The target was a winged helix-turn-helix transcriptional regulator from Megasphaera hexanoica: MPHHTTEMRQLILAFNRIDNVYYQFARNSSIGENKLILLYALNDGQGHSQKEISENWLLPRTTVNSIIKDLERDELITQAAIPGKRREKKIWLTDKGIAYANEALKVMYQCESGALDAVLQVYPSFVNSMKCFSRELEQRLKDMP

The starting design was a 72-residue minibinder: GYKFDFFERIYYKSLQYEAGKGAKLTDEQTFNLIAFLYYDSRESDENIIKFFKEDQGMSEEEVRKILKKVKQ

Modelled complex:
Amino acid sequence: MPHHTTEMRQLILAFNRIDNVYYQFARNSSIGENKLILLYALNDGQGHSQKEISENWLLPRTTVNSIIKDLERDELITQAAIPGKRREKKIWLTDKGIAYANEALKVMYQCESGALDAVLQVYPSFVNSMKCFSRELEQRLKDMP
Amino acid sequence: GYKFDFFERIYYKSLQYEAGKGAKLTDEQTFNLIAFLYYDSRESDENIIKFFKEDQGMSEEEVRKILKKVKQ
């Protein structure tokens, strides 16, 4: 048996519970999960390219493009060229878009904030530990023959 | 209904991403991915059709036929 089998099982079960909570956030929001993910990705006060969103959030480029067109039609985003990259644009939420995203993500933000605050009181390195584990797991898969 | 567990959701999210890069899907994978997008992701018919047209080379008619079966 590999080392840490019991601990890894407990970690996988925790991921399952987290996924179920996020699934319920999406169900309660009355919008599709991919649209909700896109709003979350855009709602950090910065511009993001479609390529960046697709790669970081693991959404197909066509899916990202379709949702961006929907958001643009509703005036929830604006796009601007990146200096030196004429074919790539950065996307920002408009003021209307920020209000829409904040309402759609309201319950998720409240739950996330409360849960993370509680964890960081005891385990201040929690976020960094999770980032480290994800990098190590990814690297070990890459290193497989 | 159509509720997907954690590992199924991880599988179909990965399959969706790879299909978006043009990975070839079996007929069974195509049916199940369309069902996942419709029931779990709650994607619109329009967005599902666009995805399979652009990234899998399927006709709108082919995708609508599968969607009809998925919704039954």

The site comprised helical target residues, including D19, Y23, R27, E33, N34, T62 and S66, and loop residues, including the nonpolar L58, L59 and P60. The binder met this largely polar surface with three helices and a loop. All structures and effects on binding were computed, not measured.

## Variant 1: F6Q and N47I

The predicted effect of F6Q with N47I was to strengthen binding. In helix 1, F6 had rested against target F15, N16 and D19, whereas glutamine met only N16. In helix 3, isoleucine preserved the contact with target S66. Binder D40 gained a hydrogen bond to target Y23, while binder K13 lost its salt bridge to target D19 and binder K50 its hydrogen bond to S66. Neither substitution could be credited alone, and both entered the current lead.

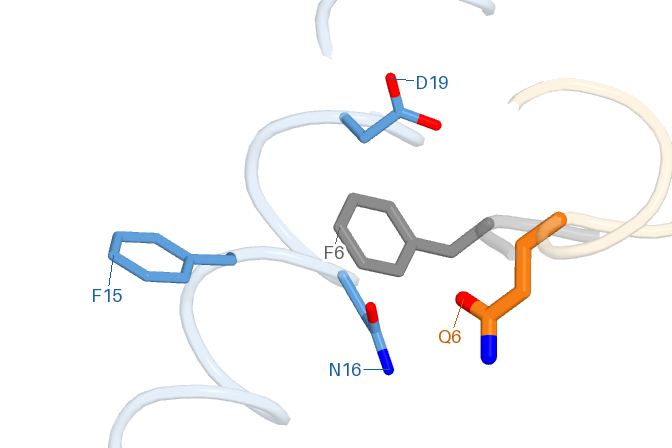
F6Q is shown with the old side chain in gray, the new in orange, and target F15, N16 and D19 in blue. Here and below, any dashes link polar atoms that lie close in one sampled model; the text counts only contacts that most of the models share.

## Variant 2: Q6F and D55N

With Q6F and D55N, the binder was expected to bind far worse. The pair restored the original phenylalanine and replaced the helix 3 aspartate that hydrogen-bonded to target T62. No reliable complex emerged, and neither change was kept.

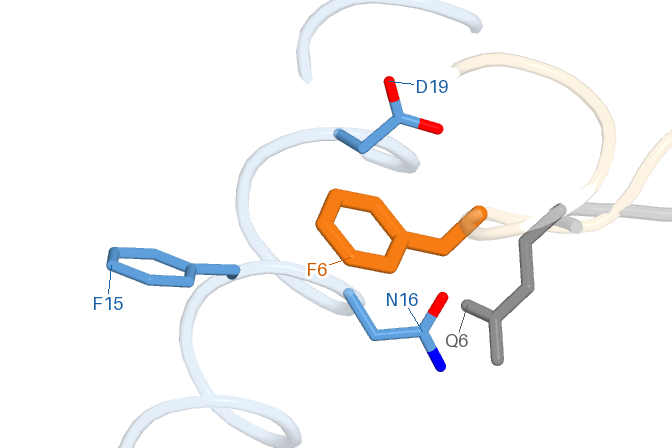
Q6F is shown beside target F15, N16 and D19.

## Variant 3: D55N

Introducing D55N alone sharply lowered predicted affinity and left the binder's placement uncertain, so it could have accounted for the preceding loss. Asparagine resembles aspartate in shape but is neutral, which suggested that the bond to target T62 benefited from a charged acceptor.

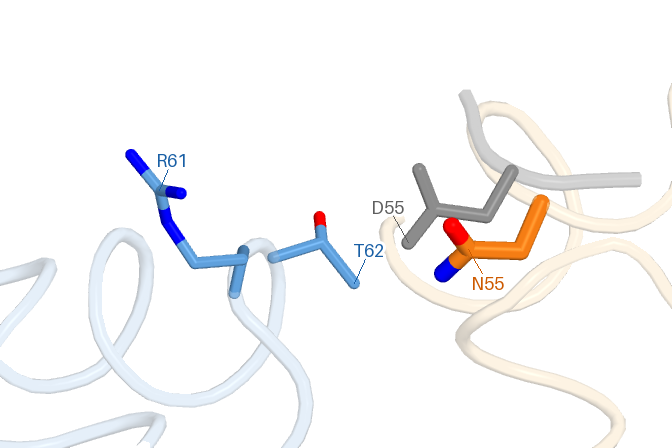
D55N is shown beside target R61 and T62.

## Variant 4: D55H

Against the current lead, D55H was predicted to lose heavily on binding, and no dependable bound structure was obtained. The bulkier, mostly neutral imidazole was apparently no substitute for the carboxylate facing target T62.

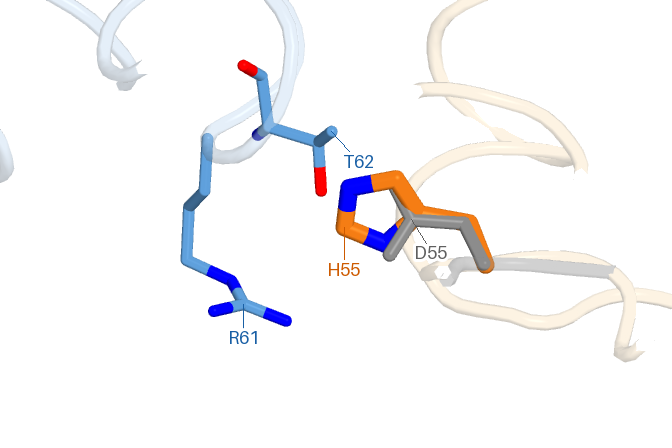
D55H is overlaid on the earlier design's pose, near target R61 and T62.

## Variant 5: I47V

Modelled binding after I47V was far worse than that of the current lead. Isoleucine had lain against target S66, and valine, one carbon smaller, may have fallen short of it. The binder could not be placed with confidence, and the contacts did not explain so large a loss.

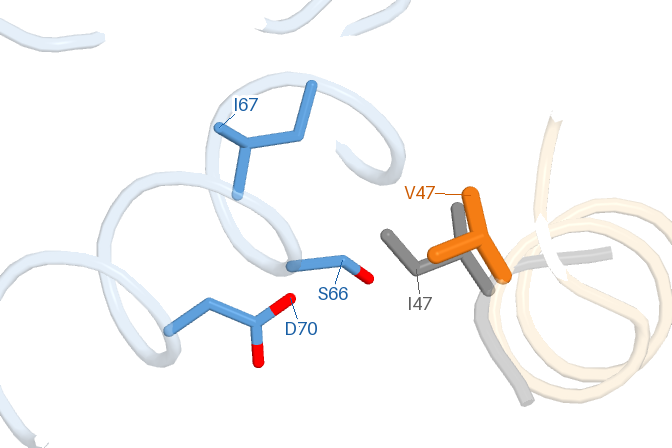
I47V is shown beside target S66, I67 and D70.

## Variant 6: D40E and K50T

Together, D40E and K50T greatly strengthened predicted binding. In helix 2, the longer glutamate kept the hydrogen bond and packing with target Y23 but no longer sat close to the negative target E33. In helix 3, threonine gave up a hydrogen bond to target N65 and only grazed T62 and S66, but removed a positive charge near target K69. Binder Q6 also gained a hydrogen bond to target D19. Both substitutions plausibly relieved repulsion, although their shares were not separated, and both were carried forward.

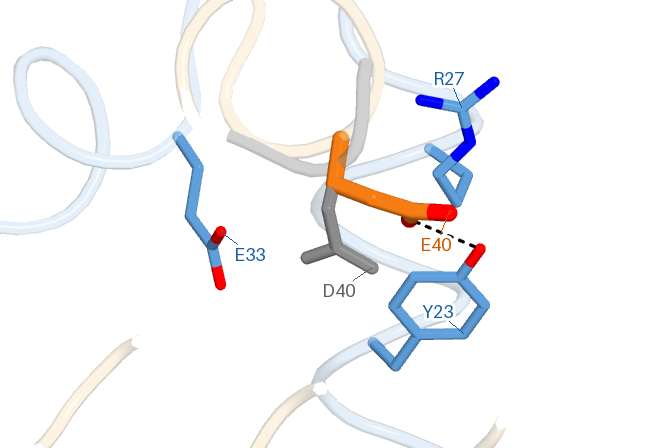
D40E is shown beside target Y23, R27 and E33.

## Variant 7: Q6Y and D55N

When Q6Y and D55N were made, the binder was predicted to bind much more weakly, with no trustworthy pose. Q6 had hydrogen-bonded to target D19 and the N16 backbone, an arrangement tyrosine might not reproduce. Because D55N had already been damaging alone, the tyrosine's effect remained unknown.

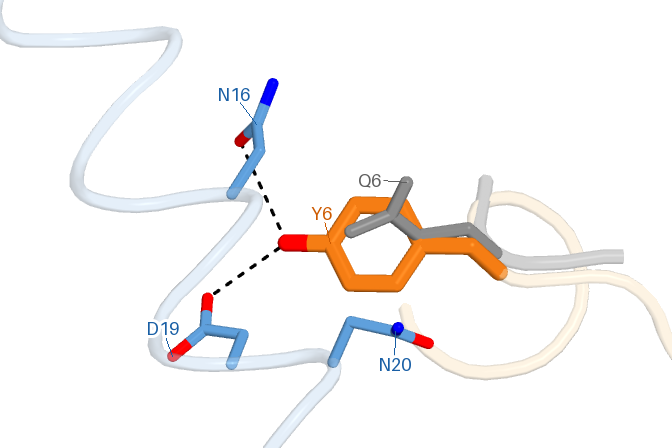
Q6Y is shown beside target N16, D19 and N20.

## Variant 8: S41M and T50K

Introducing S41M and T50K greatly lowered computed affinity. Methionine, in helix 2, retained the backbone hydrogen bond to target E33 and added packing there, while lysine returned a like charge beside target K69. Binder R9 gained a salt bridge to E33, but binder Q16 lost its hydrogen bond to target N34. Renewed repulsion probably contributed to the decline.

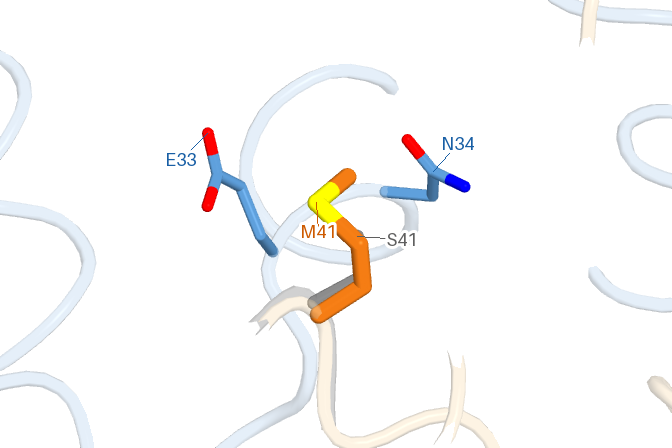
S41M is shown beside target E33 and N34.

## Variant 9: R42Q and T50K

Against the current lead, R42Q with T50K lost on predicted binding. From the binder's loop, R42 had donated hydrogen bonds to the backbone of target A26 and S29, whereas glutamine only brushed that region. K50 again approached target K69, and binder Q6 lost its bond to target D19. Removing a positive charge near target R27 evidently did not compensate.

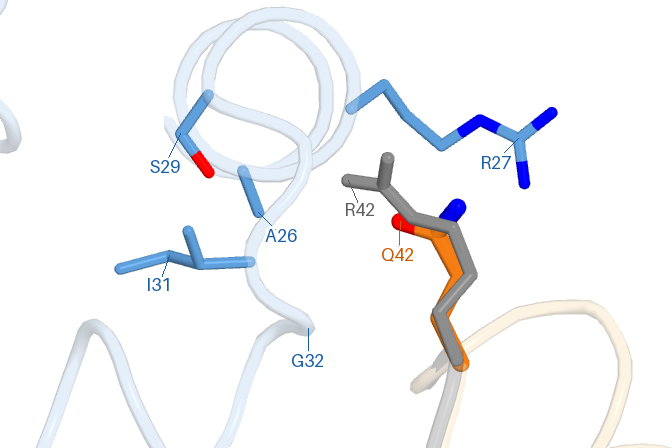
R42Q is shown beside target A26, R27, S29, I31 and G32.

## Variant 10: Y17H and E40K

After Y17H and E40K, computed binding was far poorer than that of the current lead, and the complex was unresolved. Y17, in helix 1, had covered target L58 and L59, a greasy patch less suited to histidine. Lysine reversed the charge of the residue bonded to target Y23. Either change could have been responsible.

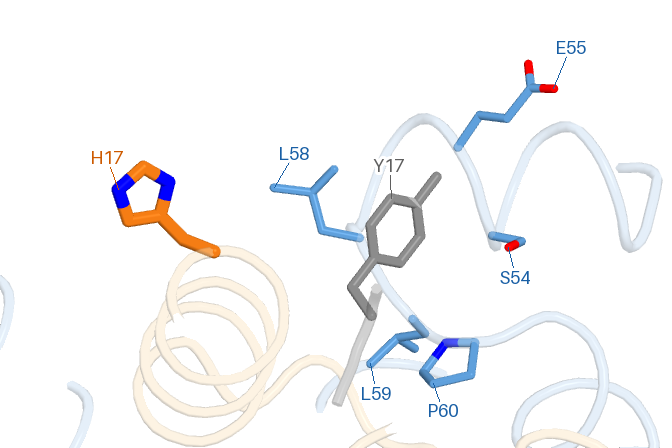
Y17H is overlaid on the earlier design's pose, near target L58, L59 and P60.

## Variant 11: E40D and D55A

The predicted effect of E40D with D55A was to weaken binding severely, leaving no credible pose. Aspartate may have revived the repulsion from target E33, while the alanine side chain could not hydrogen-bond to target T62. Earlier leads had formed defined complexes with D40, which cast more suspicion on D55A.

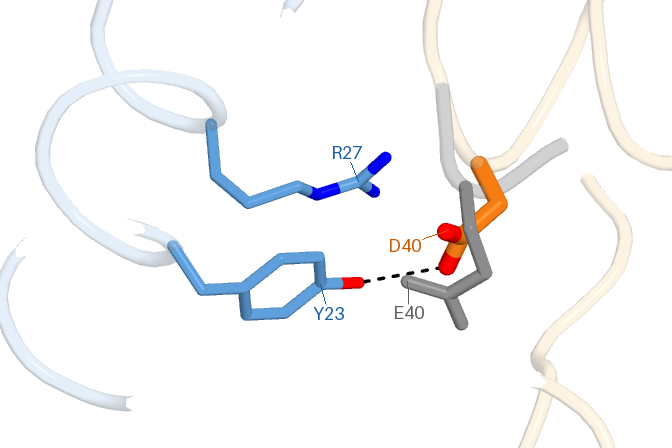
E40D is shown beside target Y23 and R27.

## Variant 12: R9W and Q16I

With R9W and Q16I in helix 1, the binder was expected to bind far worse. R9 had leaned on target Y23, and Q16 had hydrogen-bonded to target N34 while contacting P60. Two hydrophobic replacements may have suited these partly polar surroundings poorly, but no reliable structure was available to show this.

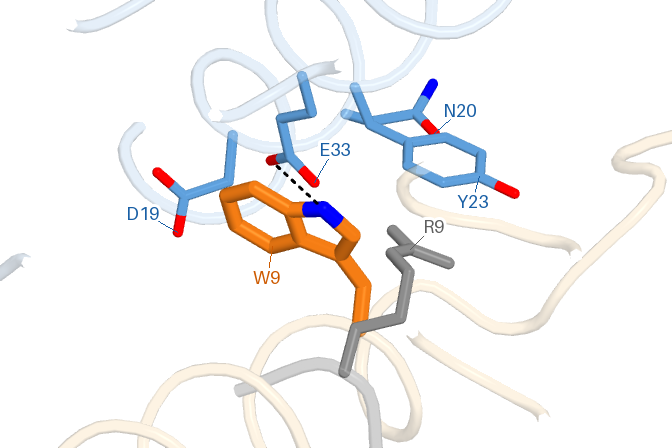
R9W is shown beside target D19, N20, Y23 and E33.

## Variant 13: R42Y

Introducing R42Y steeply lowered predicted affinity. Tyrosine still lay against target R27 but made neither backbone hydrogen bond to A26 or S29. Binder Q6, Q16 and Y39 also lost hydrogen bonds, although S41 gained one. As in variant 9, arginine's ability to reach several backbone carbonyls appeared to outweigh its like charge with R27.

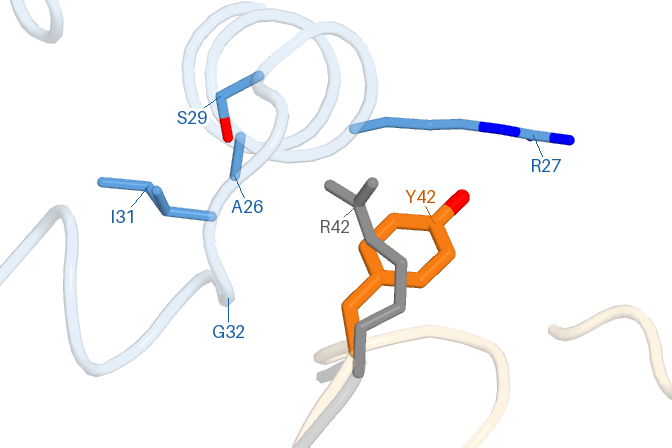
R42Y is shown beside target A26, R27, S29, I31 and G32.

## Variant 14: S41N and E43D

Against the current lead, S41N with E43D was predicted to lose by a wide margin. Asparagine preserved the backbone bond to target E33, but the shorter aspartate in the binder's loop lost the hydrogen bond to target N34. Insufficient reach was a plausible cause, though S41N could not be excluded.

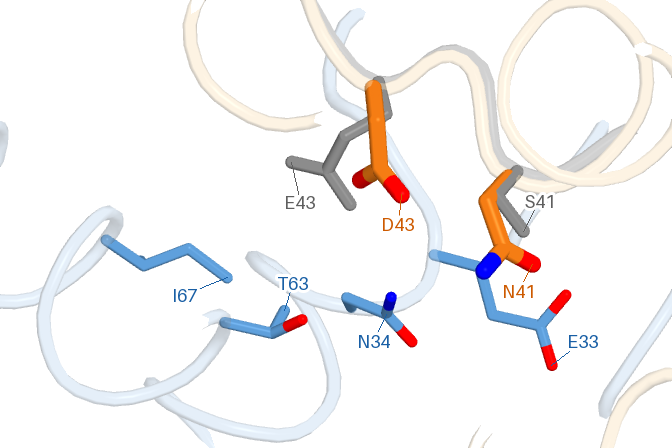
S41N and E43D are shown beside target E33, N34, T63 and I67.

## Variant 15: Y39Q and I47L

Modelled binding after Y39Q and I47L was much worse than that of the current lead. Leucine extended its contact from target S66 to T63 and I67, but position 39, in helix 2, lost its backbone hydrogen bond to target R27. Binder S41 and E43 gained hydrogen bonds while Q6 and Q16 lost them. These mixed changes pointed to no single cause.

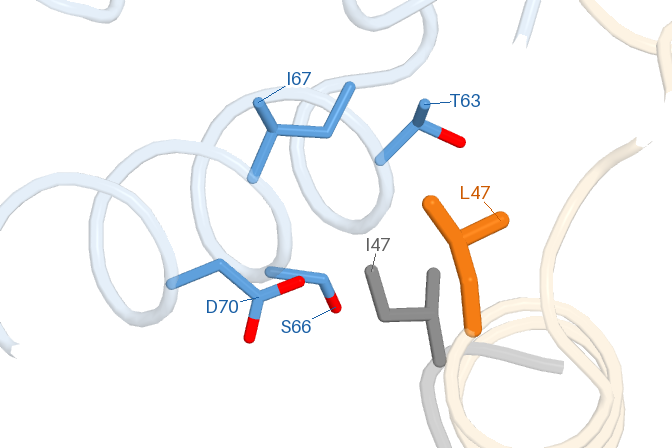
I47L is shown beside target T63, S66, I67 and D70.

## Variant 16: Q16Y

What Q16Y did to predicted binding was strengthen it. Tyrosine gave up the hydrogen bond to target N34, stayed against P60, and both contacted and hydrogen-bonded to T63. A ring tipped with a hydroxyl seemed well matched to this pairing of proline and threonine. The variant became the current lead.

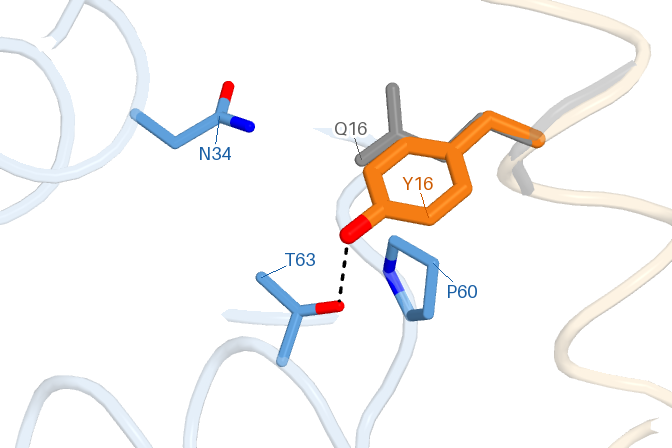
Q16Y is shown beside target N34, P60 and T63.

## Variant 17: I10V and Y17D

When I10V and Y17D were made in helix 1, the binder was predicted to bind far worse. Valine lost an already marginal contact with target D19, and binder Q6 lost its hydrogen bond to that residue. Aspartate scarcely reached target L58 and L59, where tyrosine had packed. Exchanging a ring for a charge beside these leucines was the likelier cause, though it was not tested alone.

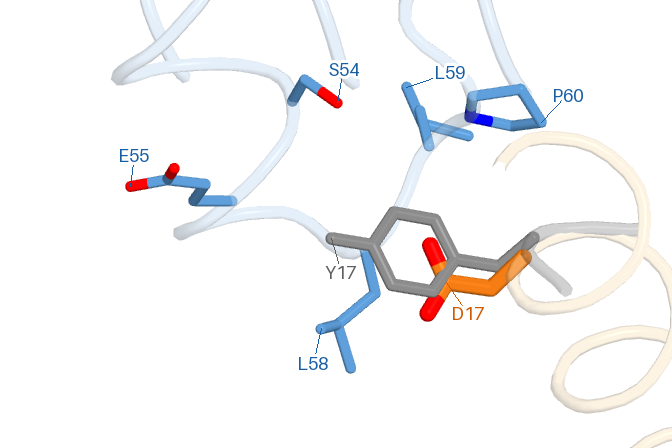
Y17D is shown beside target L58, L59 and P60.

## The final design and the preferences of the site

The best design was variant 16, which carried F6Q, Q16Y, D40E, N47I and K50T and was predicted to bind far better than the start: GYKFDQFERIYYKSLYYEAGKGAKLTDEQTFNLIAFLYYESRESDEIIITFFKEDQGMSEEEVRKILKKVKQ

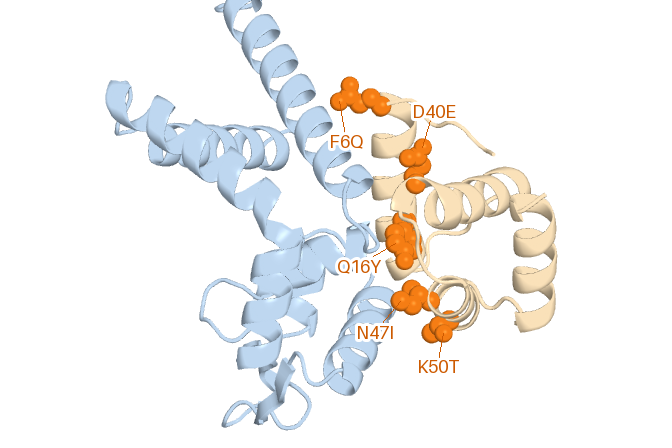
The final complex is shown with the target in pale blue, the binder in pale orange, and side chains differing from the start as orange spheres.

The predictions favored a binder combining well-placed polar groups with aromatic cover for the target's nonpolar loop. Single substitutions gave the firmest support, pointing to aspartate at binder position 55 for target T62, arginine at 42 for the target backbone around A26 and S29, isoleucine at 47 against target S66, and tyrosine at 16 for target P60 and T63.

Paired substitutions more tentatively favored tyrosine at binder position 17 over the target leucines, glutamates at 40 and 43 to reach target Y23 and N34, glutamine at 6 for target N16 and D19, and a small neutral residue at 50, with binder Y39 and S41 retained. The predictions argued against placing like charges near target E33 or K69, removing the carboxylate at 55, shortening side chains that reached the target, and trading the hydrogen bonds of binder R42 for packing alone.